Mutating a nanobody against Mb0031 of Mycobacterium bovis

The starting design was a 117-residue nanobody (VHH) that could not be placed with confidence anywhere on its target, the uncharacterized protein Mb0031 of Mycobacterium bovis. Nothing here was measured: all structures and outcomes were computed.

Target sequence, possibly one domain of the protein: MVSGSDSRSEPSQLSDRDLVESVLRDLSEAADKWEALVTQAETVTYSVDLGDVRAVANSDGRLLELTLHPGVMTGYAHGELADRVNLAITALRDEVEAENRARYGGRLQ

Starting design: EVQLVESGGGLVQPGGSLTLSCAASGFTVSLGLLAWYRQAPGKKRELVAYITRSGKTDYMKSVKGRFTISRDNAKNSVYLQMNSLRAEDTAVYYCAAQNTREGPSYWGQGTLVTVSS

Residues are numbered sequentially along each chain, not by an antibody scheme. Every mutation was made in the binder, on the best design so far, called the working design.

1. The first mutant carried T100->K in CDR3, where the threonine had no reliably defined partners. Versus the starting design, it was predicted to bind equally poorly. The added positive charge brought no definite pose, and the start remained the working design.

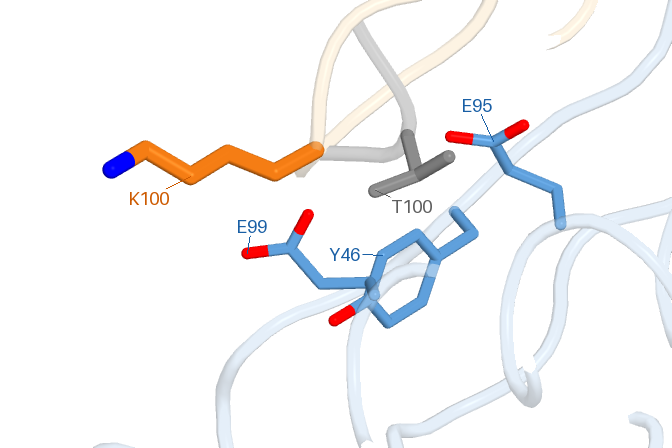
T100->K is shown with the old side chain in gray, the new one in orange, and target residues Y46, E95 and E99 in blue. Dashes in these pictures mark polar contacts in a single prediction; the text counts only contacts that most of the models share.

2. L33->M replaced a CDR1 leucine, likewise without assignable contacts. The model said that the interface stayed as poor as before. A more flexible hydrophobic side chain was apparently not enough to settle the binder, and leucine was retained.

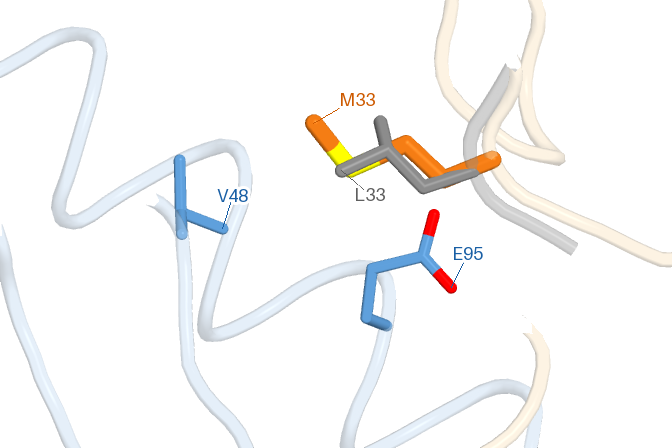
L33->M is shown with target V48 and E95.

3. K56->R exchanged one basic residue for another in CDR2, where the lysine had no established partner. In this model, the mutation appeared to leave the nanobody better at binding. A defined pose emerged, with R56 lying against T90 and D94 on a target helix. Arginine's longer reach and flat guanidinium group probably suited this polar, acidic patch. The mutant became the working design.

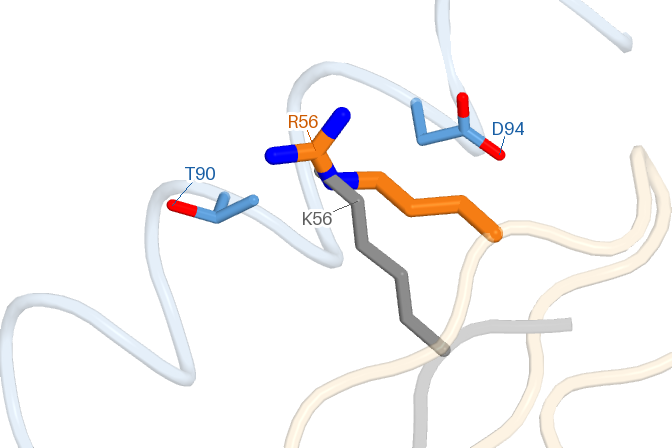
K56->R is shown with target T90 and D94.

4. L33->N/Y50->V/T100->Q altered all three CDRs. L33 had touched target V48, while Y50 had rested on target L87 and A91 and hydrogen-bonded to the L87 backbone. T100 had paired backbone to backbone with target S47 and touched E95. Assessed computationally, the mutant fell far short of the working design. No reliable pose remained, perhaps because nonpolar packing was reduced, but no single mutation could be blamed.

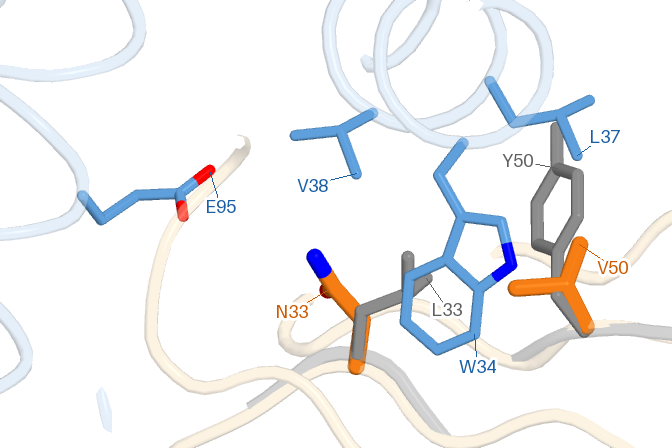
L33->N and Y50->V are shown with target W34, L37, V38 and E95, the old binder laid onto the new pose.

5. S54->H replaced a CDR2 serine that had hydrogen-bonded to target D94. Versus the working design, predicted binding was worse, and the binder's placement became uncertain. A bulky imidazole probably could not reproduce the short link between hydroxyl and carboxylate.

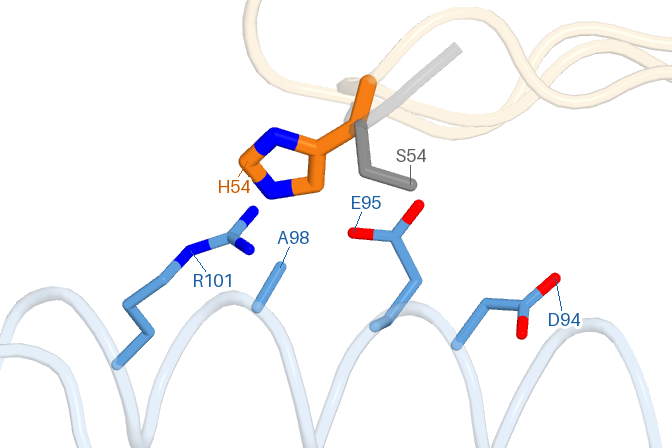
S54->H is shown with target D94, E95, A98 and R101.

6. T52->L changed a CDR2 threonine that had touched target A91 and D94 and hydrogen-bonded to the latter. The model indicated a weaker interface. No new contacts could be trusted, but leucine is larger and has no hydroxyl, which likely made it a poor neighbor for the aspartate.

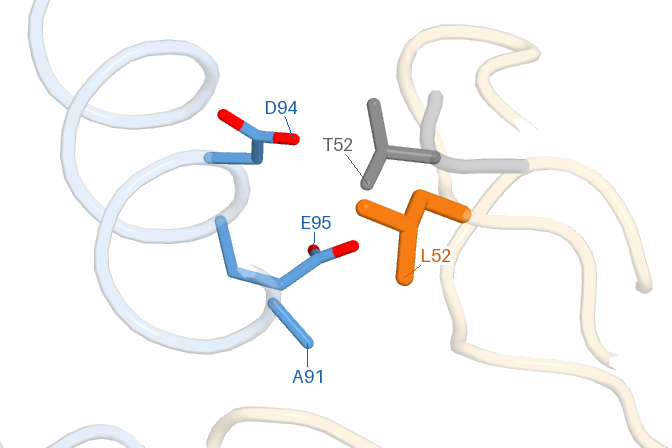
T52->L is shown with target A91, D94 and E95.

7. L33->F put an aromatic ring where leucine had met target V48. In this model, the nanobody appeared worse at binding. It lost its defined pose, possibly because the loop as it then stood could not accommodate the ring.

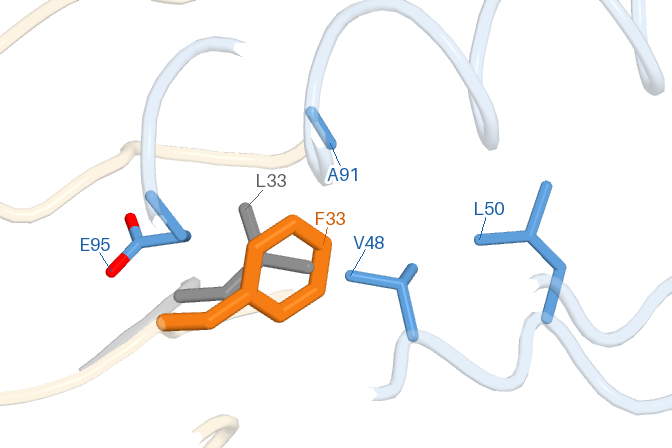
L33->F is shown with target V48, L50, A91 and E95.

8. R101->W replaced a CDR3 arginine that had lain against target V44 and Y46, close to the like charge of target R103. On computed binding, the mutant underperformed the working design. It could not be placed reliably, and any relief of repulsion was presumably outweighed by losing the arginine or fitting a rigid indole.

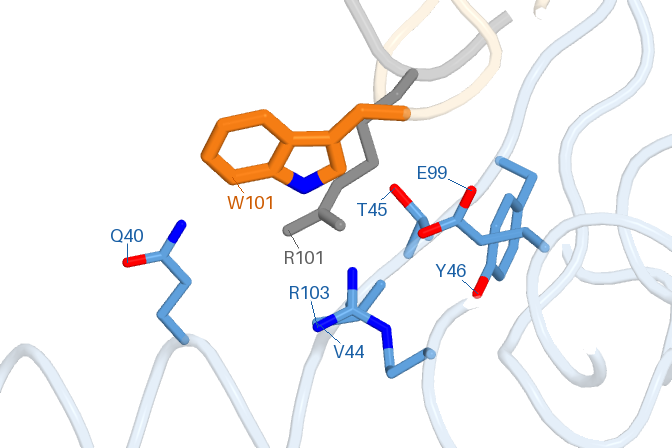
R101->W is shown with target V44, Y46, E99 and R103.

9. D58->E lengthened an acidic CDR2 side chain that had touched target L87. Versus the working design, the mutant was predicted to bind better. E58 kept that contact and also reached target T90. Since the charge was unchanged, the extra methylene probably helped through reach and packing. This mutant, carrying R56 and E58, became the working design.

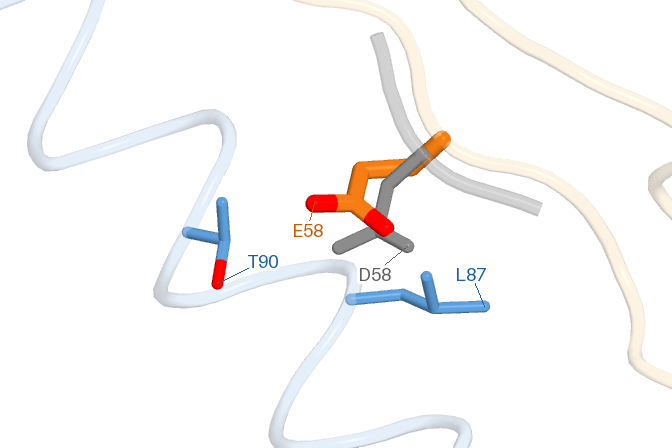
D58->E is shown with target L87 and T90.

10. S54->N substituted an amide for the hydroxyl that had bonded to target D94. According to the model, this weakened the interface. N54 bonded instead to the D94 backbone and to target R101. Binder L47 and K61 gained contacts with target R84 and D83, respectively, while binder E58 lost target T90. The larger residue seemed to shift the binder in a way the new contacts did not repay.

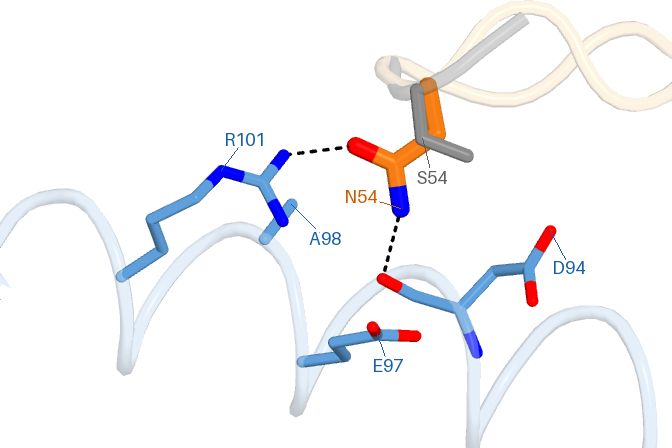
S54->N is shown with target D94, E97, A98 and R101.

11. R53->Y replaced a CDR2 arginine that had formed salt bridges with target E95 and E99, touched A98 and E99, and bonded to E95 through its backbone. In this model, the nanobody appeared far worse at binding. No dependable pose survived, suggesting that a bulky, neutral ring fitted this acidic patch badly.

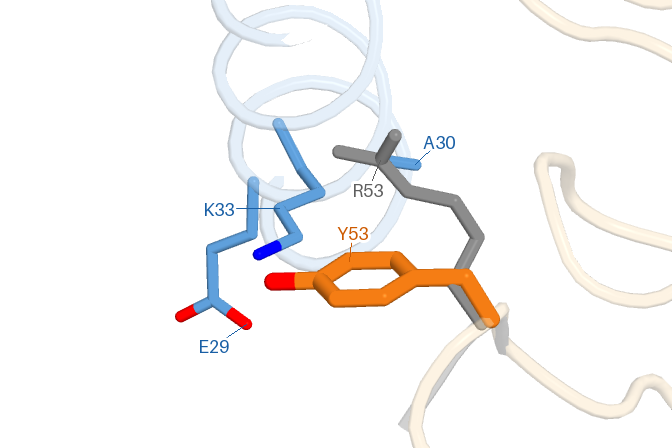
R53->Y is shown with target E29, A30 and K33, the old binder superimposed on the new pose.

12. L33->F/E58->D/E102->L came next. L33 had touched target V48, E58 had met target L87 and T90, and E102 in CDR3 had lacked a consistent partner. Assessed by prediction, the mutant greatly underperformed the working design. Its pose was unresolved. Both F33 and D58 had been disfavored in single comparisons and may have contributed, while the role of L102 was unclear.

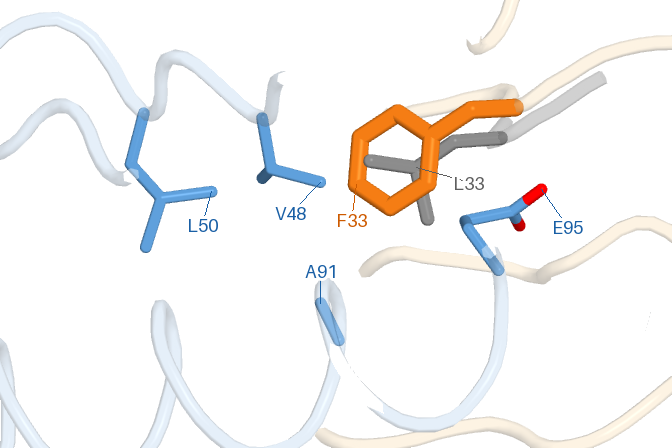
The L33->F mutation is shown with target V48, L50, A91 and E95.

13. R56->H shortened the side chain that had spanned target T90 and D94. Versus the working design, it was expected to bind worse. H56 reached only D94, and binder E58 also lost T90. Binder L33, K44 and L47 picked up target A91, Y76 and L87, respectively, but these gains apparently did not replace arginine's reach and charge.

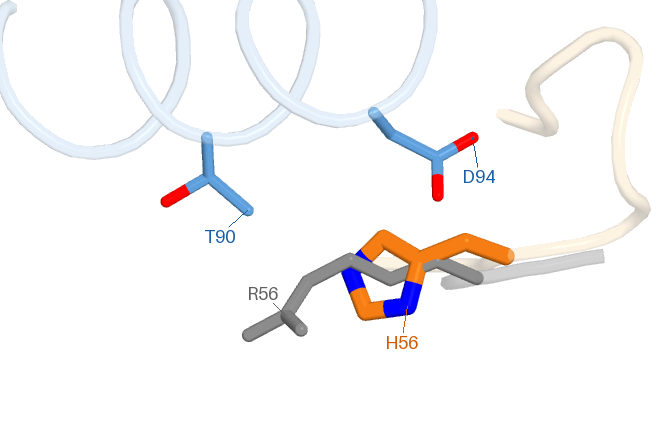
R56->H is shown with target T90 and D94.

14. T52->L was tried again, now alongside E58, with the threonine still touching and hydrogen-bonding to target D94. The model said that the interface was greatly weakened. The pose again became uncertain, supporting the inference that D94 favored a small hydrogen-bond donor here.

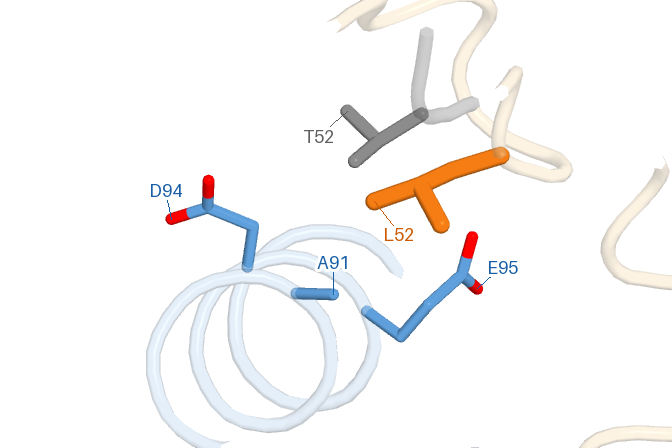
T52->L is shown beside target A91, D94 and E95.

15. L33->H/Y50->W/E58->Y introduced three new rings. L33 had touched target V48, Y50 had contacted target L87 and A91 and bonded to their backbones, and E58 had met target L87 and T90. In this model, the nanobody appeared worse at binding. H33 lay against target V48 and E95, W50 against target V48 and L50, and Y58 along target L87, T90 and A91, with a hydrogen bond to D94. Binder T52 and S54 both lost their bonds to D94, with T52 turning to E95. That rearrangement may have outweighed the added packing, though its cause was not isolated.

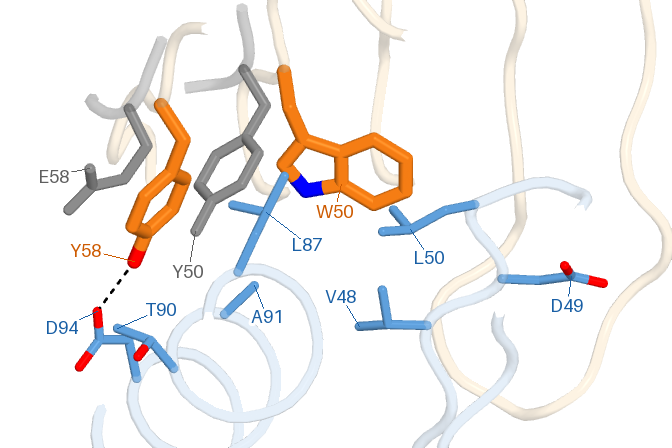
Y50->W and E58->Y are shown with target V48, L50, L87, T90, A91 and D94.

16. L31->S/G32->I/L33->F rewrote part of CDR1. L31 had made no lasting contact, G32 had grazed target E95, and L33 had touched target V48. On computed binding, the mutant outperformed the working design. S31 and I32 had no regular partners, but F33 bridged target V48, L50, A91 and E95. Binder Q98 gained target V48 and D49, and binder R101 formed a salt bridge with target E99, although E58 lost target T90. Because L33->F alone had been unfavorable in an earlier background, its new neighbors may have reshaped the loop to seat the ring. All three mutations entered the working design.

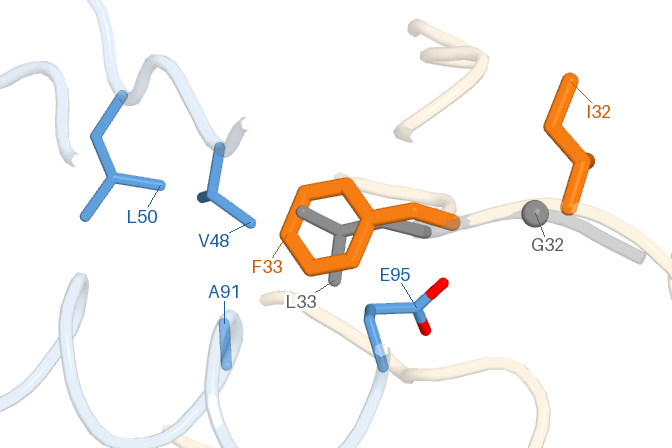
L33->F and G32->I are shown with target V48, L50, A91 and E95.

17. R53->S/E102->L/P104->I removed two charges and a CDR3 proline. R53 had formed salt bridges with target E95 and E99, E102 had by now engaged target T45 and R54, and P104 had no stable partner. Versus the working design, the mutant was predicted to bind about equally well. S53 hydrogen-bonded to target E95, while L102 and I104 made no persistent contacts. Binder F33 lost target V48, and binder R101 lost target E99. New salt bridges from binder E46 and R56 to target R84 and D94, respectively, may have compensated. The mutations were not kept.

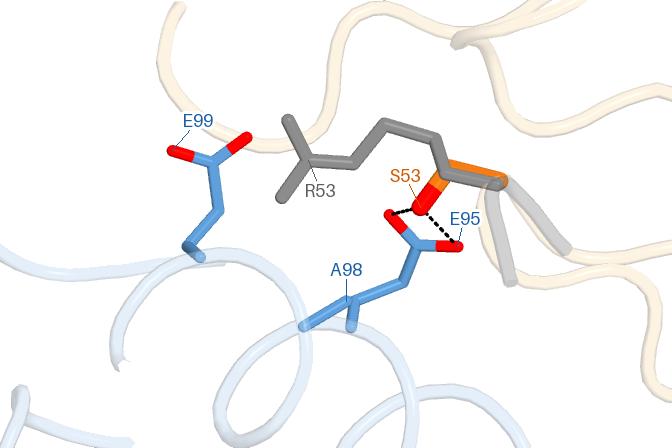
R53->S is shown with target E95, A98 and E99.

18. R56->N placed a short, neutral amide where arginine had covered target T90 and D94. The model pointed to a weaker interface. N56 hydrogen-bonded to D94 but missed T90, binder T52 and S54 lost their bonds to D94, and E58 lost target L87. Despite some new framework contacts, asparagine seemed to compete with its neighbors for the aspartate.

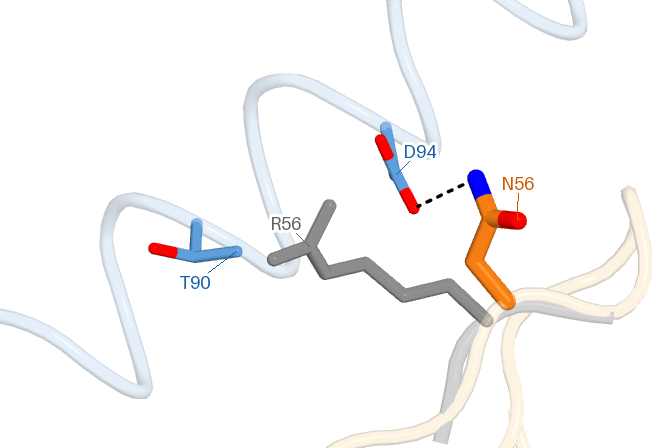
R56->N is shown with target T90 and D94.

19. Y50->Q/R53->Y/E102->S changed three interface residues. Y50 had engaged target L87 and A91, R53 target E95 and E99, and E102 target T45 and R54. In this model, the nanobody appeared far worse at binding, and it had no trustworthy pose. Y53 had been damaging alone and was a plausible contributor, but the three effects could not be separated.

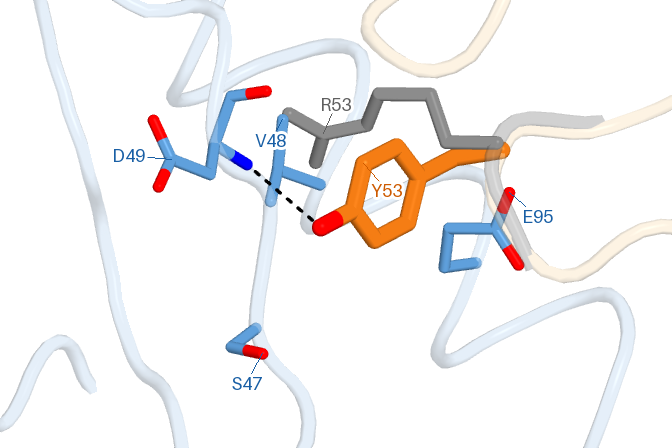
R53->Y is shown with target S47, V48, D49 and E95, the old binder overlaid on the new pose.

The best design overall was mutant 16, which carried L31->S/G32->I/L33->F/K56->R/D58->E. It was predicted to bind far better than the start, and its interface was modelled with moderate confidence.

Final design: EVQLVESGGGLVQPGGSLTLSCAASGFTVSSIFLAWYRQAPGKKRELVAYITRSGRTEYMKSVKGRFTISRDNAKNSVYLQMNSLRAEDTAVYYCAAQNTREGPSYWGQGTLVTVSS

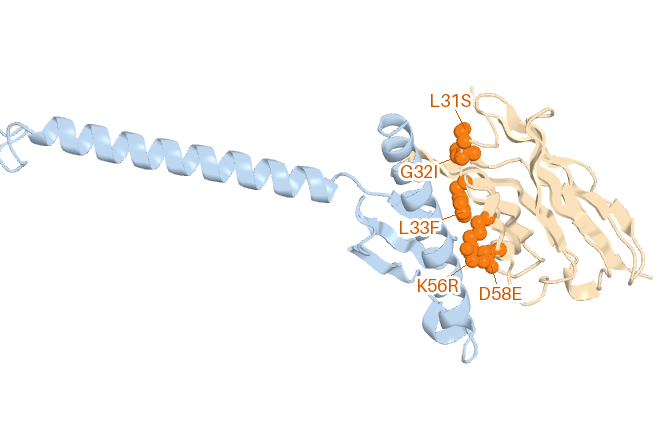
The whole final complex is shown with the target in pale blue, the binder in pale orange, and side chains that differ from the start as orange spheres.

The predictions favored a binder that engaged both a target helix and the adjoining strand. On the helix, target D94 was best served by small hydroxyl residues at binder positions 52 and 54, with arginine at 56 reaching across to target T90. Binder Y50 supplied packing and backbone hydrogen bonds at target L87 and A91, and glutamate was preferred to aspartate at 58. Arginine at 53 complemented target E95 and E99, although serine was tolerated in one combination.

Binder F33 linked the helix to the hydrophobic target residues V48 and L50, but was favored only in the company of S31 and I32. Along the strand, binder Y37 and Q98 bonded to the backbone of target D49, and T100 paired with target S47. Binder R101 lay on target Y46, and binder L47 covered target L50 and R84.

The predictions argued against leucine at 52, larger residues at 54, shorter ones at 56, tyrosine at 53 and tryptophan at 101. Above all, they disfavored gaining contacts at the expense of the hydrogen bonds from binder T52 and S54 to target D94.